# Substitutions in a nanobody against an Arm DNA-binding domain

The target was an Arm DNA-binding domain-containing protein from Bacteroidota, possibly a single domain of it.

Target sequence: MRTDSTLGINFFVRKKRNDPSIYDIYVRITVKKERAEISIKRDIPVCKWDKIRGKAFPTSRTMEDLNAYLDTVYGEILNFHRELHMERSSIRLGGTGEDMGY

Starting nanobody: QVQLVESGGGLVQAGGSLRLSCAASGYISDTYKFGWFRQAPGKEREGVAAMFLRYDLTLYADSVKGRFTISRDKGKNTVYLQMDSLKPEDTATYYCAASDGRYGSSGNRQWGQGTQVTVSS

This is the structural model for those sequences.
Amino acid sequence: MRTDSTLGINFFVRKKRNDPSIYDIYVRITVKKERAEISIKRDIPVCKWDKIRGKAFPTSRTMEDLNAYLDTVYGEILNFHRELHMERSSIRLGGTGEDMGY
Amino acid sequence: QVQLVESGGGLVQAGGSLRLSCAASGYISDTYKFGWFRQAPGKEREGVAAMFLRYDLTLYADSVKGRFTISRDKGKNTVYLQMDSLKPEDTATYYCAASDGRYGSSGNRQWGQGTQVTVSS
Repeated sequence: MRTDSTLGINFFVRKKRNDPSIYDIYVRITVKKERAEISIKRDIPVCKWDKIRGKAFPTSRTMEDLNAYLDTVYGEILNFHRELHMERSSIRLGGTGEDMGY
Repeated sequence: QVQLVESGGGLVQAGGSLRLSCAASGYISDTYKFGWFRQAPGKEREGVAAMFLRYDLTLYADSVKGRFTISRDKGKNTVYLQMDSLKPEDTATYYCAASDGRYGSSGNRQWGQGTQVTVSS
């Protein structure tokens, strides 16, 4: 039985402390009603952030690159969660040379 | 890759505590993910706790949340599992695992030898 339906990964923004024209970007991770919020160490002008979709408006190569990075962060966190909950069903027997040193 | 050596297992009474250590040899970049897994006789191996170094993000199985804590000592390349309020159902062989997230997760995971934890009632 899998329980991964409880995972949430959402990008959000906060205005930079000393520059209200800039957002700092964060990711909120929710597991079973507990959450963590992590800076992704990127910022964006407030006028270029789409708060409804939780990503940049794709109006330039730079904004498209930022959205690709958000997708990467999302995928890394999703896989990290999946790997913890899926490992008990994916035991590899007998090694190749890459994992077990045969 | 890296080599992993677990230590700290043993016999403990219910309600007691143990701290497992996983010493990693070799270079550890922030793309690494570490995990603690356990397997009791006749059962499938299950994930217990994990840490993704890049995000300093930790995850726990529901059965251990609030009782177990994964942590690391960056200076020693060592990952720990602090286990408090132990219960007989925590009895298992505990394994440390590591993978480098740059190359996918399943193909490059490396495992330690395991350390036995036995919790008596």

The site centred on a target helix bearing Val73, Glu76, Ile77, Phe80 and Glu83, beside the strand residues Ile29 and Ile38. The nanobody's CDR2 covered the nonpolar side chains, while its Lys33, Arg54 and Arg109 paired with the glutamates.

All structures and binding effects were predicted by computer, not measured. Numbering is sequential along each chain, and each candidate was built on and compared with the best design so far, called the parent.

## 1. Y55N

Y55N ranked far worse than the starting design. In CDR2, Tyr55 had lain against the target's Val73, Glu76 and Ile77 and hydrogen-bonded to Glu76. No reliable pose emerged with asparagine, which was probably too short and polar to cover this patch.

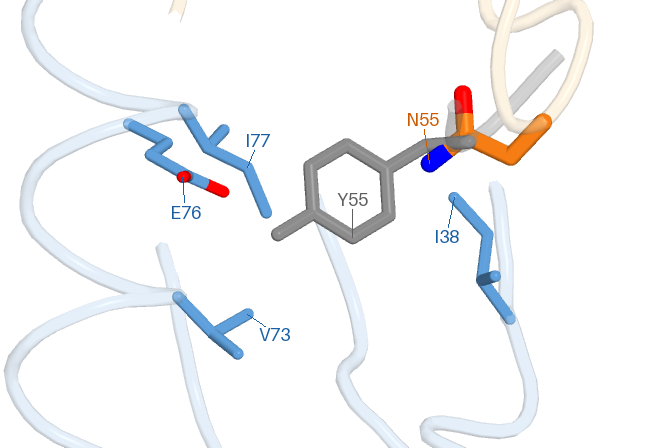
Y55N overlaid on the parent's pose, with the old side chain gray, the new one orange, and target Ile38, Val73, Glu76 and Ile77 blue. Each close-up shows one of several predicted models, with close polar atoms joined by dashes; the text counts only contacts that most of the models share.

## 2. L57P

With L57P, the modelled interaction became much weaker. Leu57 of CDR2 had nestled among the target's Ile29, Ile38, Ile77 and Phe80. Proline has less reach and constrains the backbone, and either could explain why the candidate had no dependable placement.

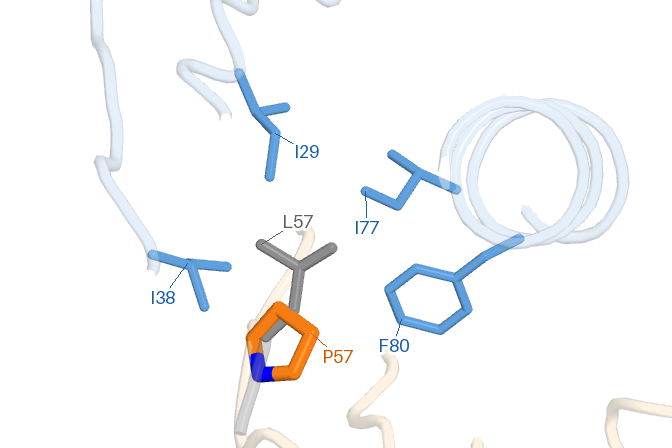
L57P overlaid on the parent's pose near target Ile29, Ile38, Ile77 and Phe80.

## 3. D56G

D56G ranked higher and became the parent. Asp56 in CDR2 had made no lasting contact, and glycine only grazed the target's Thr96 and Met100. The gains lay nearby: binder Thr58 and Tyr60 formed backbone hydrogen bonds with target Gly94 and Arg92, and binder Leu59 met target Leu93. Glycine's flexibility may have let the chains align.

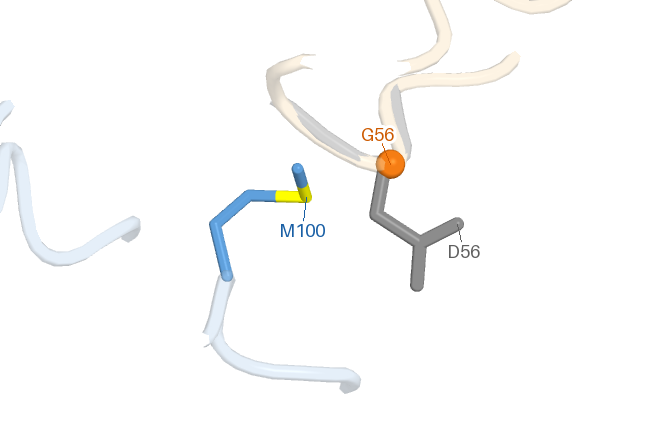
D56G near target Met100, with the old binder overlaid on the new pose.

## 4. R54E

Predicted affinity was far lower with R54E. Arg54 of CDR2 had formed a salt bridge with target Glu76 and contacted target Tyr102. In this pose, glutamate put a negative charge beside Glu76, presumably turning attraction into repulsion. Binder Tyr55 also lost touch with target Ile77.

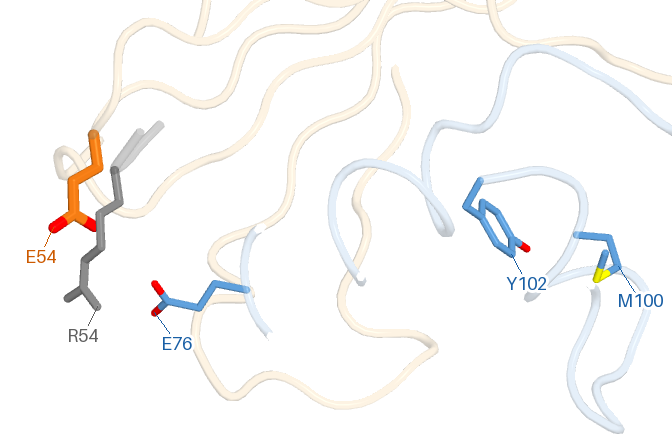
R54E with target Glu76, Met100 and Tyr102.

## 5. G101L

By the model, G101L was much less likely to bind. Gly101 in CDR3 had only brushed target Glu76, and the leucine variant could not be placed with confidence. The parent's arrangement may have left no room for a side chain there.

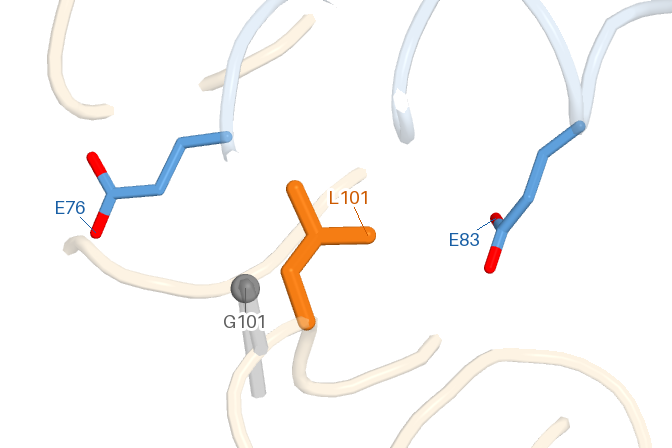
G101L with target Glu76 and Glu83.

## 6. Y55F

The Y55F candidate ranked lower. Phenylalanine retained the target's Ile38 and Val73 and reached Ile40, but lost Ile77 and, lacking a hydroxyl, the hydrogen bond to Glu76. In this pose, the new packing apparently did not repay those losses.

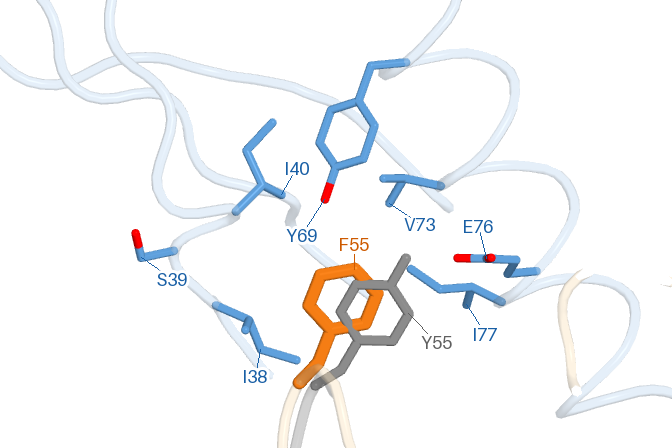
Y55F among target Ile38, Ile40, Val73, Glu76 and Ile77.

## 7. Y55F+L57I+G104A+S106K

Y55F+L57I+G104A+S106K ranked far below the parent. Phe55 again lacked the bond to target Glu76, Ile57 no longer reached target Leu93, and binder Leu59 lost target His81. In CDR3, Ala104 made no stable contact and Lys106 merely skimmed target Glu87. The drop exceeded that of Y55F alone, but could not be assigned to one substitution.

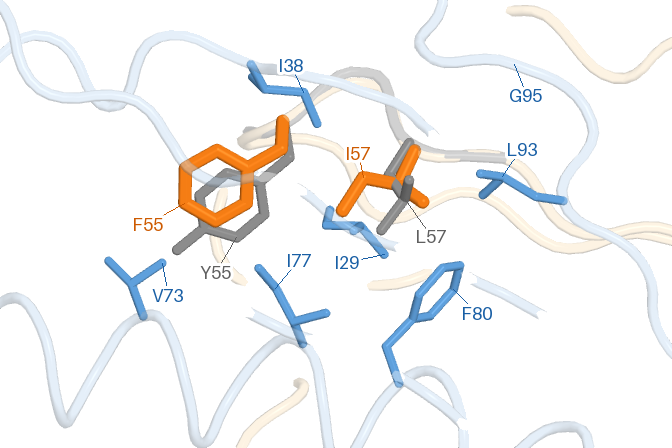
Y55F and L57I with target Ile29, Ile38, Val73, Ile77, Phe80 and Leu93.

## 8. I28V+R54E+G101L+S105R

The modelled interaction weakened with I28V+R54E+G101L+S105R. The pose shifted, so that Glu54 formed a salt bridge with target Arg42 and Leu101 rested on target Thr72 and Glu76. Binder Lys33 switched from target Glu83 to Glu76.

However, binder Tyr55 lost its hydrogen bond to target Glu76 and its contact with Ile77. In CDR3, Arg105 gave up serine's bond to target Glu83 and lay by Gly75 and Glu76, while Val28 in CDR1 remained uninvolved. The new contacts seemed insufficient to offset the losses.

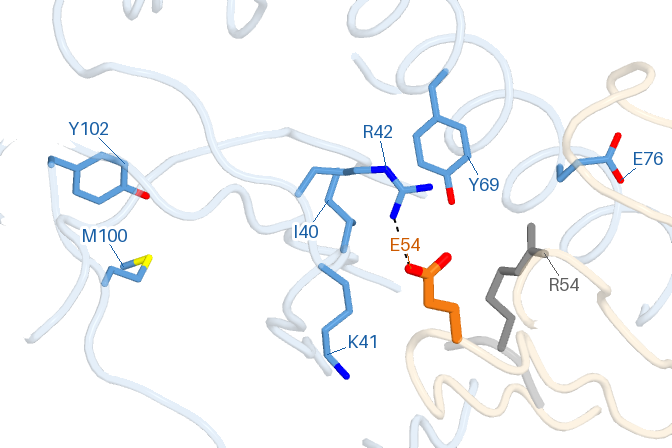
R54E with target Lys41, Arg42, Glu76 and Tyr102.

## 9. R54E+Y55M+T58L+G101L

R54E+Y55M+T58L+G101L ranked far better and became the parent. The pose again shifted, pairing Glu54 with target Arg42 and setting Leu101 against target Thr72 and Glu76. Met55 fitted against the target's Ile38, Ile40 and Val73. In CDR2, Leu58 kept threonine's backbone bond to target Gly94 and added packing on Gly94, Gly95 and Met100. Framework residues Phe37 and Gly47 engaged target Glu83, though binder Lys33 and Phe52 left target Phe80.

R54E and G101L had each ranked far worse alone, so their effects depended on context. Flexible methionine may have suited the shifted pose better than tyrosine, but no candidate isolated its contribution.

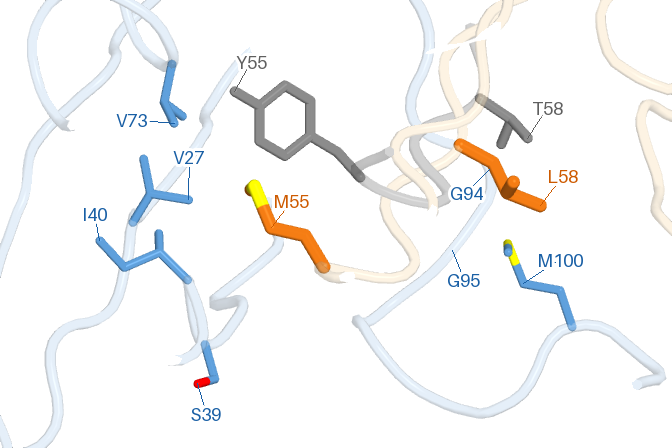
Y55M and T58L with target Ile40, Val73, Gly94, Gly95 and Met100.

## 10. L101P

L101P sharply lowered predicted affinity. Proline still touched the target's Thr72 and Glu76, and binder Arg102 gained target Tyr69, so the contacts did not explain the decline. Proline's rigid ring and missing amide hydrogen may have disturbed CDR3.

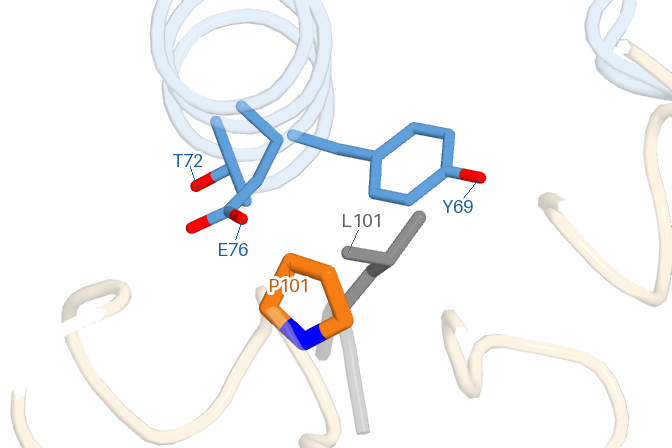
L101P with target Tyr69, Thr72 and Glu76.

## 11. K33S

K33S made binding more likely, by the model, and was carried forward. In CDR1, a serine hydrogen bond replaced lysine's salt bridge to target Glu76. Binder Phe37 and Phe52 now lay against target Phe80, and binder Thr31 reached target Tyr69, although framework Asp62 lost its links to target Lys32, Ser90 and Arg92. The shorter side chain probably allowed a closer fit to the helix.

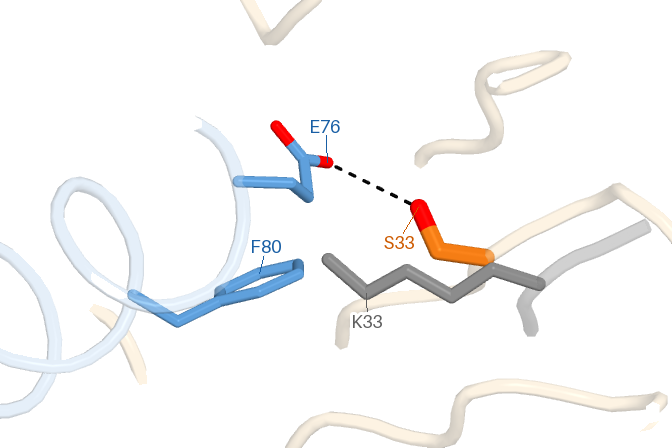
K33S with target Glu76 and Phe80.

## 12. G104S

The ranking was essentially unchanged by G104S, and the parent was kept. Glycine and serine alike only grazed target Thr72, suggesting that a small side chain at this CDR3 position mattered little.

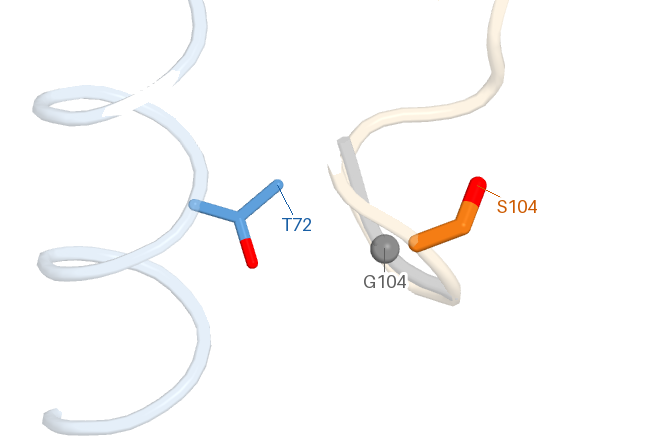
G104S beside target Thr72.

## 13. A50I+L58W+L101K+S106T

A50I+L58W+L101K+S106T ranked much lower, and gave no trustworthy pose. In the parent, Ala50 of CDR2 touched target Phe80, Leu58 lay along target Arg92 and Gly94, and Leu101 met target Thr72 and Glu76. Ser106 hydrogen-bonded to target Glu76 and Asn79. Added bulk could have crowded these sites, but the effects were inseparable.

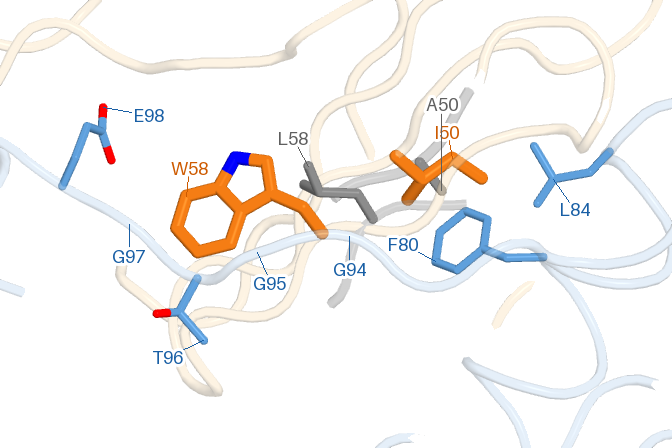
L58W and A50I with target Phe80, Leu84, Gly94 and Gly95.

## 14. L101V

With L101V, predicted affinity stayed about level, and leucine was retained. Valine preserved the backbone hydrogen bond to target Thr72 and traded packing on Glu76 for Val73. Binder Thr31, Ser106 and Arg109 lost contacts, apparently at little net cost. Unlike proline, valine offered nonpolar bulk with an ordinary backbone.

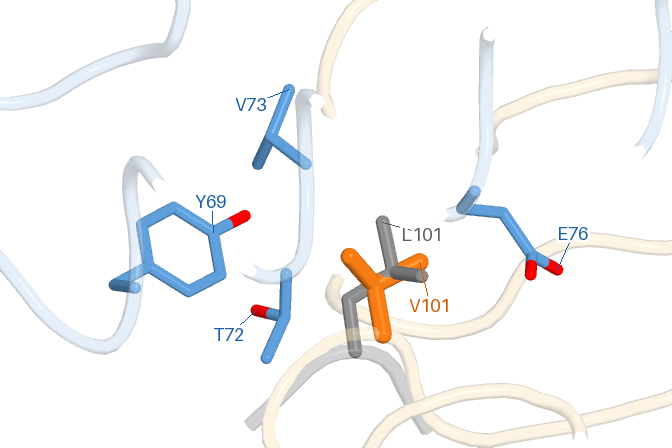
L101V with target Tyr69, Thr72, Val73 and Glu76.

## 15. F52V+L59S+G104Y+S106R

For F52V+L59S+G104Y+S106R, the modelled interaction was far weaker, and its geometry uncertain. In CDR2, Phe52 had covered the target's Glu76, Ile77 and Phe80, and Leu59 its Phe80 and Ile91. Shrinking both plausibly stripped away hydrophobic packing, while Tyr104 and Arg106 may have crowded the helix. None was tested alone.

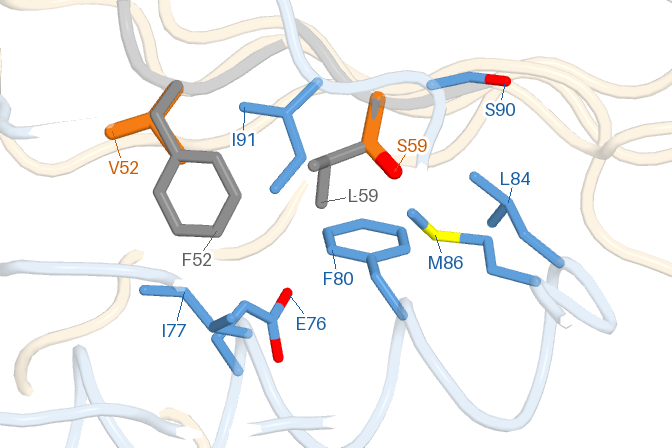
L59S and F52V overlaid on the parent's pose near target Glu76, Ile77, Phe80 and Ile91.

## 16. G35Y+F52R+L57I+S99N

G35Y+F52R+L57I+S99N ranked far worse, with no convincing placement. F52R put a charge where an aromatic ring had met target Ile77 and Phe80, and L57I reshaped the side chain facing target Ile29, Ile38 and Ile77. Gly35 in CDR1 and Ser99 in CDR3, which had skimmed target Phe80 and Glu76 respectively, both grew larger. Any of these could have contributed.

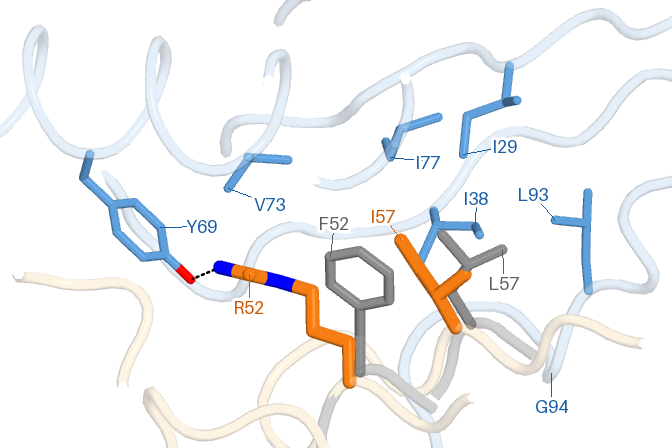
L57I and F52R with target Ile29, Ile38, Val73 and Ile77.

## The final design

The best design was candidate 11, carrying K33S+R54E+Y55M+D56G+T58L+G101L. It ranked far above the start, with a confidently predicted interface.

Final sequence: QVQLVESGGGLVQAGGSLRLSCAASGYISDTYSFGWFRQAPGKEREGVAAMFLEMGLLLYADSVKGRFTISRDKGKNTVYLQMDSLKPEDTATYYCAASDLRYGSSGNRQWGQGTQVTVSS

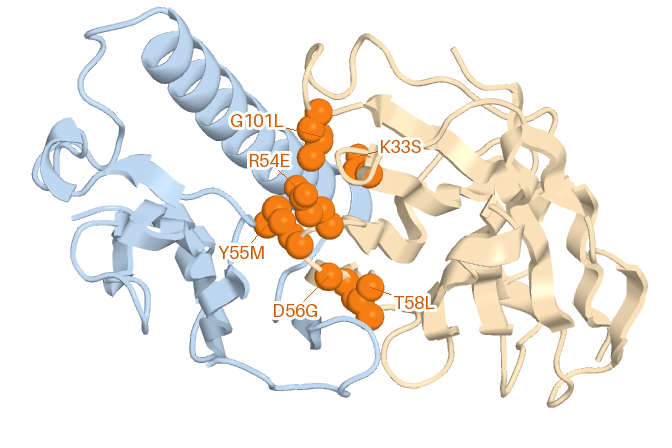
The final complex, with the target pale blue, the binder pale orange and the substituted side chains as orange spheres.

For this target, the predictions favored a hydrophobic centre: binder Phe37, Ala50, Phe52 and Leu59 around target Phe80, and Met55 and Leu57 on the patch formed by target Ile29, Ile38, Ile40, Val73 and Ile77. Glycine was preferred to aspartate at binder position 56, where the stretch from Gly56 to Tyr60 made backbone bonds along target Ser90 to Gly94.

At the edges, the model favored serine at binder position 33 for target Glu76, with Arg109 facing target Glu76 and Glu83. Glutamate at 54, paired with target Arg42, and leucine or valine at 101, against target Thr72, were favored only in the shifted pose accompanied by Met55 and Leu58.

The predictions argued against proline at binder positions 57 and 101, asparagine at 55, and a negative charge beside target Glu76. Less certainly, since the substitutions came in groups, they discouraged shrinking or charging Phe52, making position 59 polar, and adding bulk next to target Phe80.